Designing an antibody against a bacterial B12-binding domain

The target is a bacterial B12-binding domain-containing protein: MLTAAEAVEAGMAIMEPYLIKEGVKEVKGKVVMATVEKDLHDIGKNLVSIMLKGAGFTVVDLGVDVPADRIVEVAEEEGAGLIGLSALLNTTMTGMGKVIAILEQKELRERIKVMIGGAPTSEDFAREIRADAYGKDAFAAIREAEALLKK

The starting design is an antibody Fv: VH: QVQLVQSGPEVKKPGASVKVSCKASGYTFTRRGISWVRQAPGQGLEWLGWITADNGRTNYAQKFQGRVTMTTDTSTSTASMELRSLRSDDTAVYYCARGFQYESSSRGYVVHPMMGPWGQGTLVTVSS VL: DIQMTQSPVSLSASVGDRVTITCRASQSIDDNLNWYQQKPGRAPKLLIYYASTLQTGGPSRFSGRGSETEFSLTISSLQPEDFATYYCQQSLRNPLTFGQGTKLEIK

Co-folded model of the target and the binder:
């Protein structure tokens, strides 16, 4: 039996080709999406990824349980301007800070922005780790991605 | 190129104070912090503390609490460390090093990331 | 305070040798472990951070391993410029603490 989130994801996958066709006129930027290391939750991340594609972004989705150095490596290789990070456990959200620390160490931080989301995250946590944005829901995530990648 | 350039060597008598400066270039000074580390002749490395460049918040090692003051001047991208009531065992090379930190309110502690690059070092000699 | 213990204290080796230096933390530090290389008269240089991530521009012959309390630095084929003192450092909690160092010398 599908959950409500799984049903939304399935419906969006059917609609995705049509949404992209209408929105492809302007490319808005490239986003790497990942669930942090030791976290396996992906339903919210997958919804955001689909909606970003529909809004005209190129999305590189790394899936779940992704090590921080791998996230940064892919973002650099792909020329992404934004990393979107997801976590659903208090114990795994510390991997979000690790991504930012690695970007700082590699001198990539000013070129690659970071947005965070997931149930245990908050605006205050984003500020603590110096993330660029907090996406409380999928619509907020799209709005923040547009603001962060606007040249 | 990220560079940290420190002030020159100092010779002091016991009981005096010393101030070592560290001028940063090649990065946005207010985005990072500065750690201070010393190394006595032939010995290992000892951390003195940290200052966050944008707001001036400090964290001192307990051993130096009350004797050390760290400051920054964002208009000149300069960090300074003052060590007071000098003793002969304060003779060491003093280094500044770039780093950053964040606080995890969910964990209740500060994570100190890697230190680099480092300044060239400042020899402080305390002799009677 | 978290104590960091390095082994060995000193080591003699020849160019081309494979060298491993170990570092033990007195309590778990997850992967919050850095390695520094220091040559005489020079400042330390960051080599590896987060236990296993090589600093940009660092030679690929250097690698780090470990988590929790036990860590190692390996040089796969020693070069003349690798003779130095190596320090591990925990980056989890104040005060930041270093191992006592491992001096690597030419045999």
């Amino acid at each position: 039996m599908l959950t409500a989130a799984e049903a939304v994801e399935a419906g969006m996958a059917i609609m995705e080709p049509y949404l992209i066709k209408e929105g492809v006129k302007e490319v808005k930027g490239k986003v790497v999406m990942a669930t942090v290391e030791k976290d396996l939750h992906d339903i919210g991340k997958n919804l955001v990824s689909i909606m970003l594609k529909g809004a005209g972004f190129t999305v590189v989705d790394l899936g779940v349980d992704v090590p921080a150095d791998r996230i940064v490596e892919v973002a650099e290789e792909e020329g992404a301007g934004l990393i979107g990070l997801s976590a659903l456990l208090n114990t795994t959200m510390t991997g979000m800070g690790k991504v930012i620390a690695i970007l700082e160490q590699k001198e990539l931080r000013e070129r690659i922005k970071v947005m965070i989301g997931g149930a245990p995250t908050s605006e205050d946590f984003a500020r603590e780790i110096r993330a660029d944005a907090y996406g409380k829901d999928a619509f907020a995530a799209i709005r923040e991605a547009e603001a962060l990648l606007k040249k | 190129q990220v560079q940290l350039v420190q002030s020159g060597p100092e010779v002091k008598k016991p009981g005096a104070s010393v101030k070592v400066s560290c001028k940063a270039s090649g990065y946005t000074f207010t985005r990072r912090g500065i750690s201070w580390v010393r190394q006595a002749p032939g010995q290992g490395l000892e951390w003195l503390g940290w200052i966050t460049a944008d707001n001036g918040r400090t964290n001192y090692a307990q051993k130096f609490q009350g004797r050390v003051t760290m400051t920054t001047d964002t208009s000149t991208s300069t960090a300074s460390m003052e060590l007071r009531s000098l003793r002969s065992d304060d003779t060491a090379v003093y280094y500044c090093a770039r780093g950053f930190q964040y606080e995890s309110s969910s964990r209740g502690y500060v994570v100190h990331p890697m230190m680099g690059p480092w300044g060239q070092g400042t020899l402080v000699t305390v002799s009677s | 305070d978290i104590q960091m213990t390095q082994s060995p204290v000193s080591l003699s080796a020849s160019v081309g040798d494979r060298v491993t230096i170990t570092c033990r933390a007195s309590q778990s530090i997850d992967d919050n472990l850095n390695w520094y290389q220091q040559k005489p008269g020079r400042a330390p240089k960051l080599l590896i951070y987060y236990a296993s991530t090589l600093q940009t521009g660092g030679p690929s012959r250097f690698s780090g391993r470990g988590s929790e309390t036990e860590f190692s630095l390996t040089i796969s084929s020693l070069q003349p410029e690798d003779f130095a003192t190596y320090y591990c450092q925990q980056s989890l909690r104040n005060p930041l603490t270093f191992g006592q160092g491992t001096k690597l010398e030419i045999k």

The site is mostly helical. It includes hydrophobic Ala101, Ile102, Phe125 and Ile129, polar Thr94 and Gln105, and charged Lys98, Glu104 and Glu128, with Lys38 and Arg130 on loops. Antibody residues carry H: or L: for the heavy or light chain, and target residues have no prefix. Numbering is sequential along each chain. All structures and binding outcomes here are computed predictions, and none comes from an experiment. Each trial is made on the running best and compared with it.

1. What does L:p.Tyr49Trp do in the light-chain framework? Predicted affinity decreases sharply. L:Tyr49 lies against Gln105, whereas with tryptophan the model cannot place the antibody reliably. The larger double ring may not fit the space beside this helix.

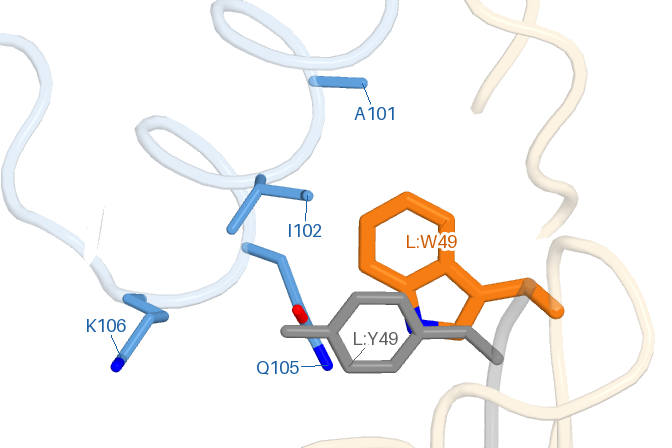
L:p.Tyr49Trp near Ala101, Ile102, Gln105 and Lys106, with the old side chain gray, the new one orange and target residues blue. In every panel, a dashed line is a polar contact in that particular model; only those that persist from model to model count as bonds in the text.

2. How does H:p.Glu103Tyr fare in CDR-H3? Predicted affinity increases, and this design becomes the running best. The glutamate only grazes Glu128, and the tyrosine makes no lasting contact with the target. The benefit may therefore come from removing a negative charge near another one.

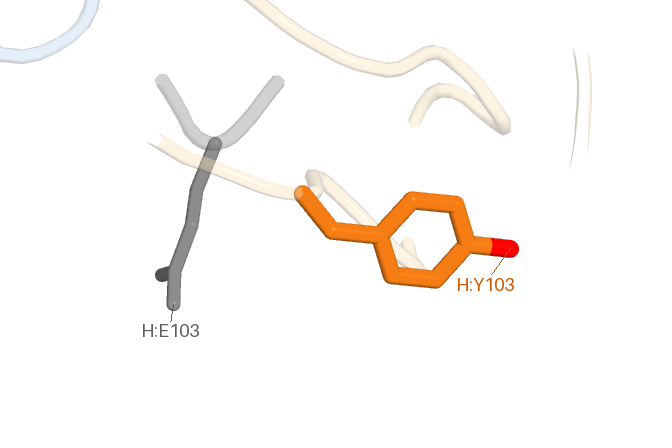
H:p.Glu103Tyr, with no target residue close enough to be drawn.

3. What follows from L:p.Asp31Glu in CDR-L1? There is a large decrease in predicted affinity. L:Asp31 forms a salt bridge with Lys98 while sitting close to the like charge of Glu37. Glutamate keeps the charge but yields no dependable binding arrangement, perhaps because its extra methylene puts the carboxylate in a poorer spot between the two.

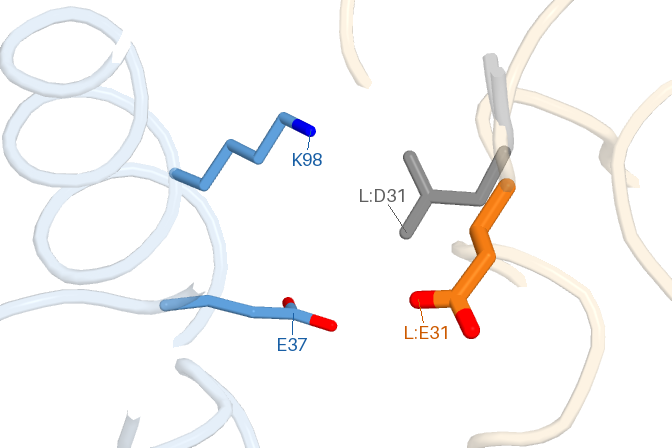
L:p.Asp31Glu beside Glu37 and Lys98.

4. What is the effect of H:p.Arg107Ser in CDR-H3? Predicted affinity decreases. The arginine rests on Phe125 and forms a salt bridge with Glu128, while serine keeps no stable contact. Being short and uncharged, it probably can neither cover the ring nor pair with the acid.

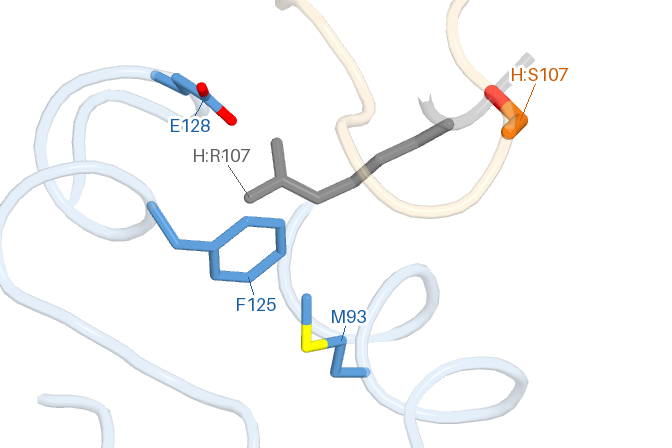
H:p.Arg107Ser with Met93, Phe125 and Glu128.

5. How do H:p.Tyr102Asn/L:p.Asp31Glu, in CDR-H3 and CDR-L1, behave together? Predicted affinity decreases steeply. In the running best, H:Tyr102 leans on Glu128 and L:Asp31 pairs with Lys98, but the variant has no trustworthy placement. The light-chain replacement causes a large decrease by itself, so the asparagine's share is unknown.

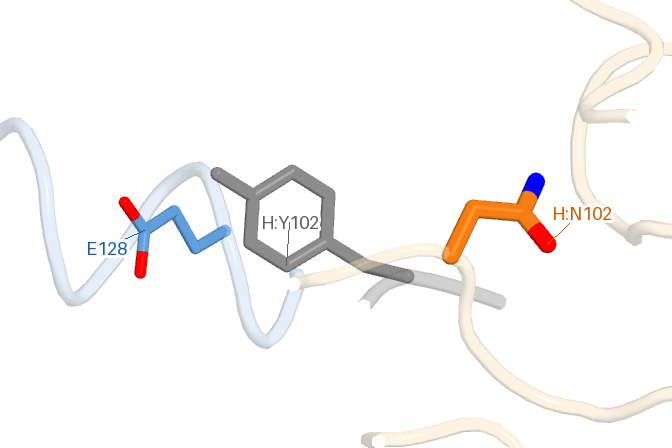
H:p.Tyr102Asn near Glu128, with the variant overlaid on the earlier design's pose.

6. What happens with L:p.Asp31Gln? Again, predicted affinity decreases greatly. A neutral amide should ease the repulsion from Glu37, but it gives up the salt bridge with Lys98, and the modelled complex becomes uncertain. Glutamine and glutamate both extend beyond aspartate, which suggests that length matters here.

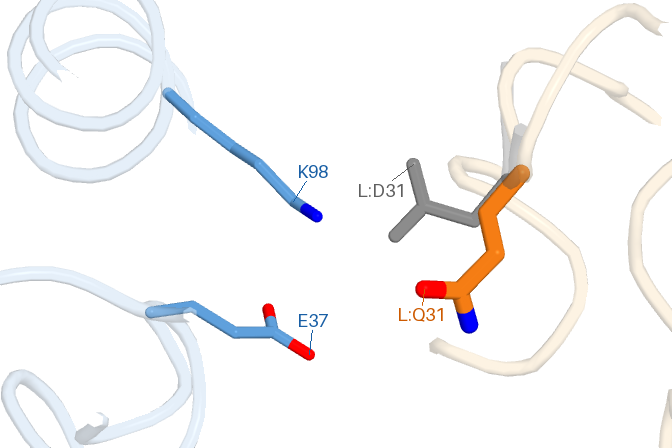
L:p.Asp31Gln beside Glu37 and Lys98, overlaid on the earlier design's pose.

7. What does L:p.Tyr49Trp do now that H:Tyr103 is present? The decrease in predicted affinity is large, as before. Tyrosine still sits against Gln105, and tryptophan still leaves the antibody's position unresolved. The heavy-chain change apparently does nothing to accommodate the bigger ring.

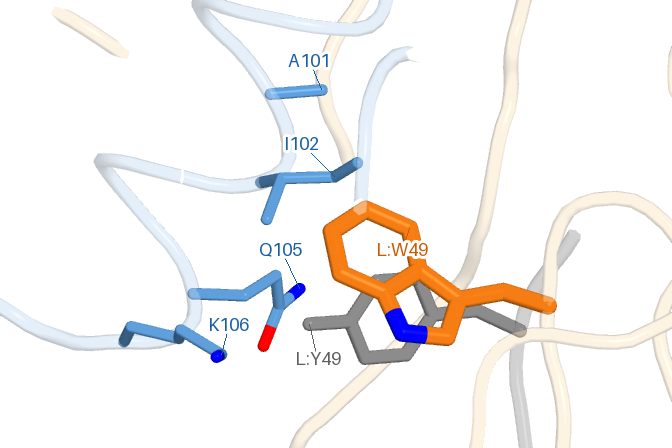
L:p.Tyr49Trp among Ala101, Ile102, Gln105 and Lys106.

8. How does H:p.Tyr102Ala turn out? It decreases predicted affinity. The tyrosine's packing on Glu128 disappears, and alanine makes no regular contact. Elsewhere, H:Arg107 gains a hydrogen bond to Asn90 and L:Gln55 settles against Gln105, but these seem not to make up for the lost ring.

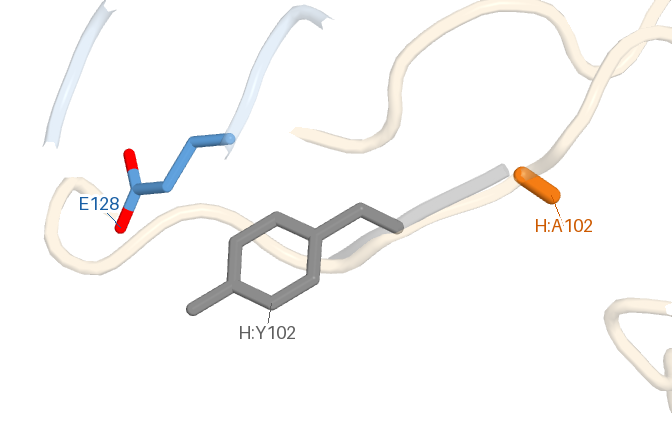
H:p.Tyr102Ala next to Glu128.

9. What comes of L:p.Asp31Ser/L:p.Tyr50Thr, in CDR-L1 and CDR-L2? Predicted affinity decreases by a wide margin. The aspartate pairs with Lys98, and the tyrosine covers Lys98 and Ile102. With two small hydroxyl side chains instead, no convincing complex emerges. Losing two holds on the same lysine may be the cause, though their effects cannot be separated.

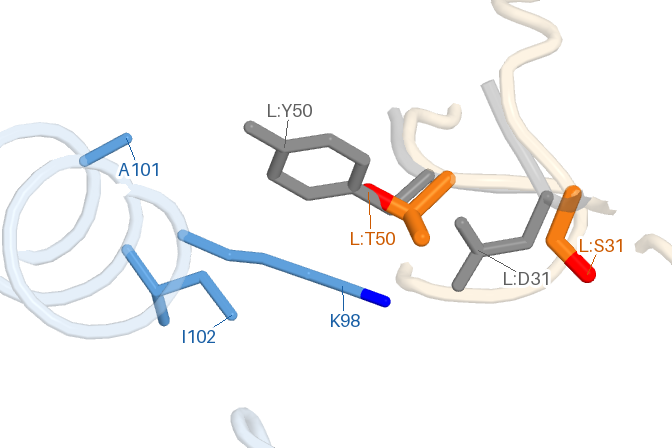
L:p.Asp31Ser/L:p.Tyr50Thr near Lys98, Ala101 and Ile102, overlaid on the earlier design's pose.

10. What about L:p.Tyr50Leu on its own? A large decrease in predicted affinity follows. Tyrosine spans Lys98 and Ile102, whereas the leucine variant has no settled position on the target. Hydrophobicity alone seems insufficient, and a flat aromatic face may be better at covering the lysine's long side chain and the isoleucine together.

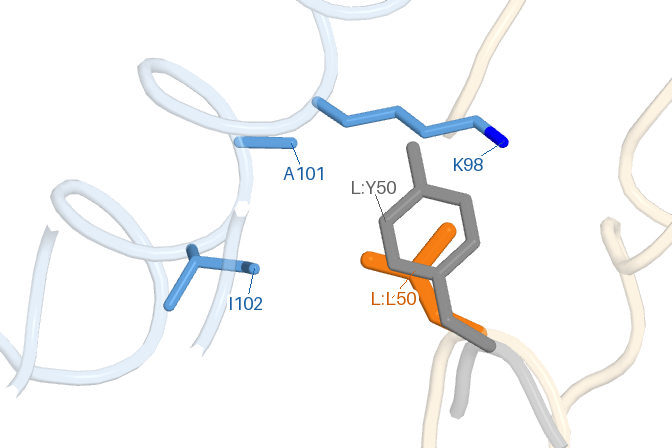
L:p.Tyr50Leu with Lys98, Ala101 and Ile102.

11. How does CDR-H2 respond to H:p.Asp54Gln? Predicted affinity decreases strongly. H:Asp54 forms a salt bridge with the loop residue Arg130, and with glutamine the model loses confidence in the complex. A neutral amide cannot offer the same charge pairing, which plausibly helps anchor the heavy chain in this design.

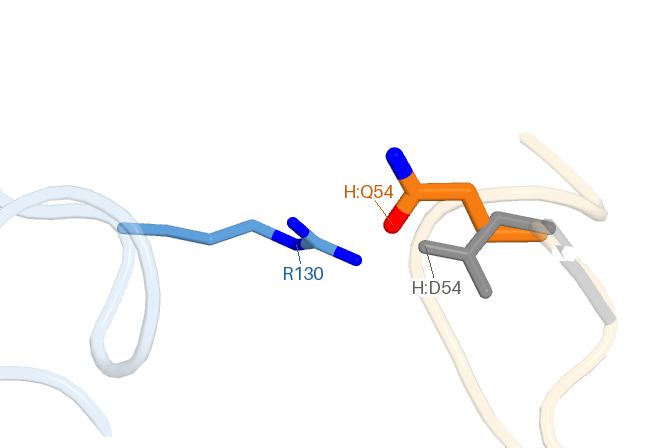
H:p.Asp54Gln near Arg130, overlaid on the earlier design's pose.

12. What do L:p.Thr53Arg/L:p.Thr56Val do in CDR-L2? Together they decrease predicted affinity sharply. L:Thr53 just brushes Asp69, and L:Thr56 hydrogen-bonds to the backbone of Gln105, but the variant cannot be placed with any certainty. Valine lacks the hydroxyl for that bond, and arginine could attract Asp69 yet be repelled by Lys98. Either replacement might be responsible.

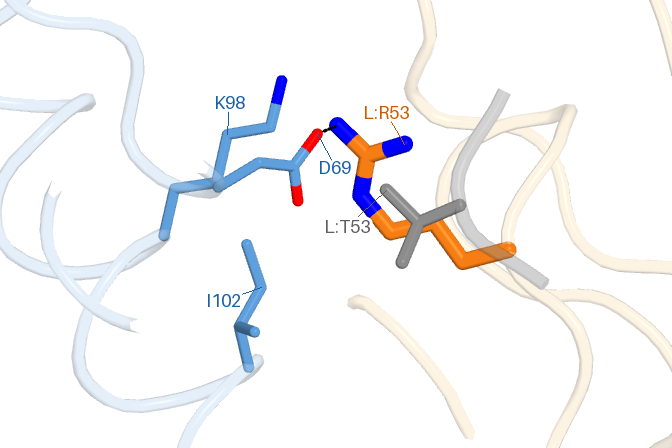
L:p.Thr53Arg with Asp69, Lys98 and Ile102.

13. Where does H:p.Tyr109Lys in CDR-H3 lead? The result is a steep decrease in predicted affinity. The tyrosine rests on Thr94, while lysine gives no reliable bound arrangement. A flexible, charged chain is probably a poor substitute for a broad ring on this surface.

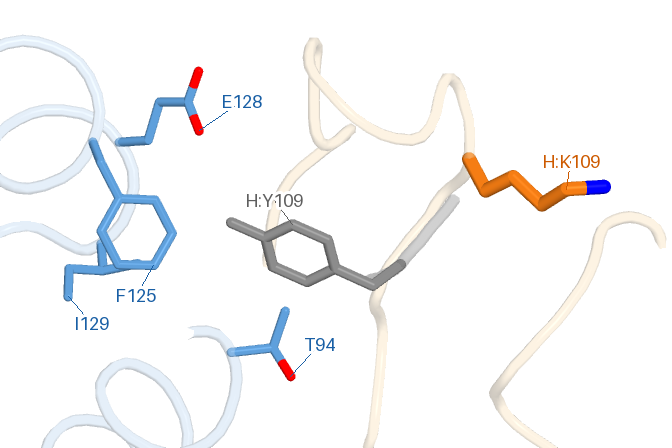
H:p.Tyr109Lys near Thr94, Phe125, Glu128 and Ile129, overlaid on the earlier design's pose.

14. How does L:p.Tyr49Ile compare? Predicted affinity decreases greatly. Exchanging the ring that lies on Gln105 for a branched aliphatic group leaves the complex ill defined. Since both a larger and a smaller side chain give this result, tyrosine's particular shape, and possibly its hydroxyl, seems to matter.

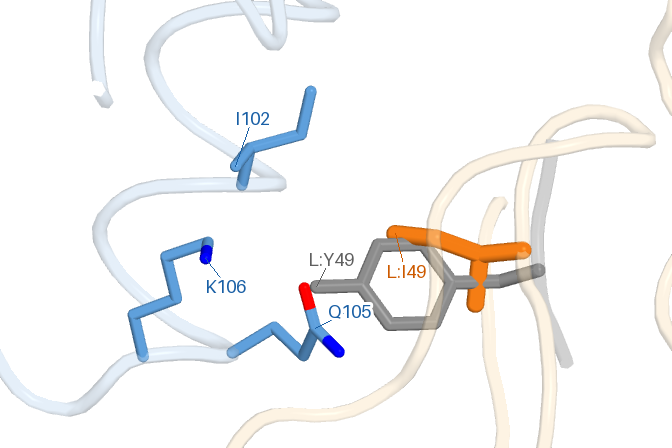
L:p.Tyr49Ile beside Ile102, Gln105 and Lys106.

15. What is the outcome of L:p.Asp31Asn/L:p.Thr53Ile? Predicted affinity increases, and both replacements enter the running best. L:Asn31 trades the salt bridge with Lys98 for a hydrogen bond and sheds the repulsion from Glu37, while neighboring L:Asp30 takes up a salt bridge with Lys98. Asparagine keeps aspartate's length, which may explain why it is tolerated here when glutamine alone is not. L:Ile53 packs against Asp69 and Ile102, where threonine only skimmed Asp69. Neither replacement is tested alone, so the credit belongs to the pair.

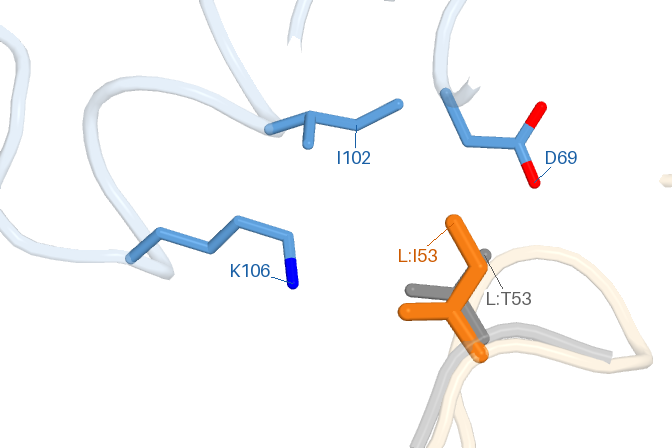
L:p.Thr53Ile with Asp69, Ile102 and Lys106.

16. What does L:p.Asn32Asp do in CDR-L1? It increases predicted affinity and is carried forward in the running best. The asparagine hardly reaches Lys98, but aspartate forms a salt bridge with it, so adding charge at nearly the same size likely accounts for the gain. In the heavy chain, H:Tyr102 also gains a hydrogen bond to Glu128, and H:Tyr109 comes to rest on Phe125.

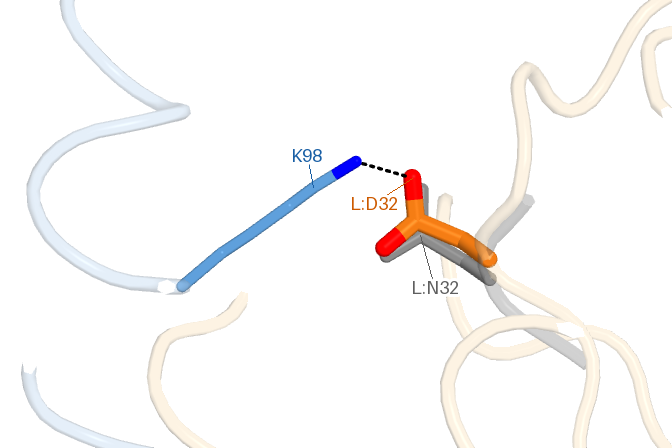
L:p.Asn32Asp next to Lys98.

17. How does H:p.Gln101Val play out in CDR-H3? Predicted affinity decreases markedly. Glutamine hydrogen-bonds to the backbone of Glu128 and lies against Arg130, whereas valine holds no contact and the antibody shifts. H:Arg31 leaves Arg130 and approaches the like charge of Arg109, and H:Tyr102 loses its hydrogen bond to Glu128. Salt bridges form from H:Arg32 to Glu104 and from H:Asp54 to Arg130, but do not compensate. The glutamine's reach and amide probably help hold the loop in place.

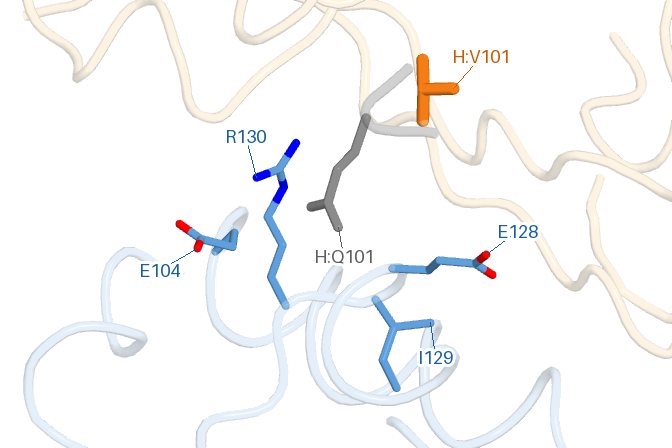
H:p.Gln101Val with Glu104, Glu128, Ile129 and Arg130.

The best design overall comes from trial 16 and combines H:p.Glu103Tyr/L:p.Asp31Asn/L:p.Thr53Ile/L:p.Asn32Asp. Its predicted affinity is far higher than the starting design's, and its interface is modelled with confidence.

Its sequence is: VH: QVQLVQSGPEVKKPGASVKVSCKASGYTFTRRGISWVRQAPGQGLEWLGWITADNGRTNYAQKFQGRVTMTTDTSTSTASMELRSLRSDDTAVYYCARGFQYYSSSRGYVVHPMMGPWGQGTLVTVSS VL: DIQMTQSPVSLSASVGDRVTITCRASQSIDNDLNWYQQKPGRAPKLLIYYASILQTGGPSRFSGRGSETEFSLTISSLQPEDFATYYCQQSLRNPLTFGQGTKLEIK

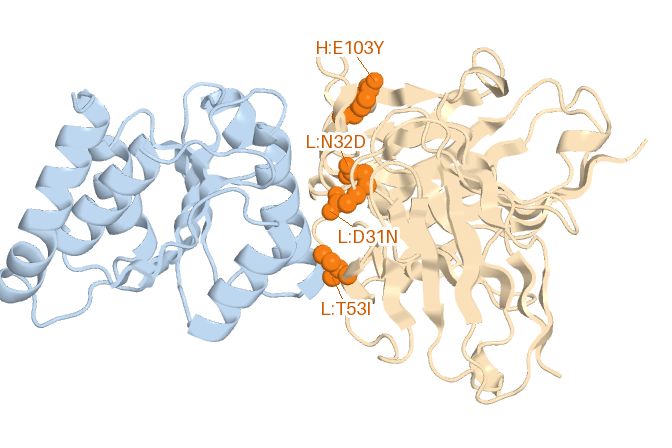
The whole final complex, with the target pale blue, the binder pale orange and side chains that differ from the start as orange spheres.

What does this target want from a binder? Around Lys98, the predictions favor short acidic and polar side chains: L:Asp30 and L:Asp32 form salt bridges, and L:Asn31 adds a hydrogen bond. L:Asp30 and L:Glu68 also pair with Lys38. Over Ile102, they favor the rings of L:Tyr49 and L:Tyr50, with hydrophobic L:Ile53 alongside. Gln105 takes hydrogen bonds from L:Gln55, L:Thr56 and H:His112, and Glu104 pairs with H:Arg31.

Around Glu128, the predictions favor side chains that both pack and hydrogen-bond, namely H:Gln101, H:Tyr102 and H:Tyr109, the last also covering Thr94 and Phe125. H:Arg107 and H:Asp54 appear worth keeping, although their earlier salt bridges are not among the final design's steady contacts.

The predictions weigh against an acid at H:103, longer side chains at L:31, the tested substitutes for the interface tyrosines, and valine in place of H:Gln101.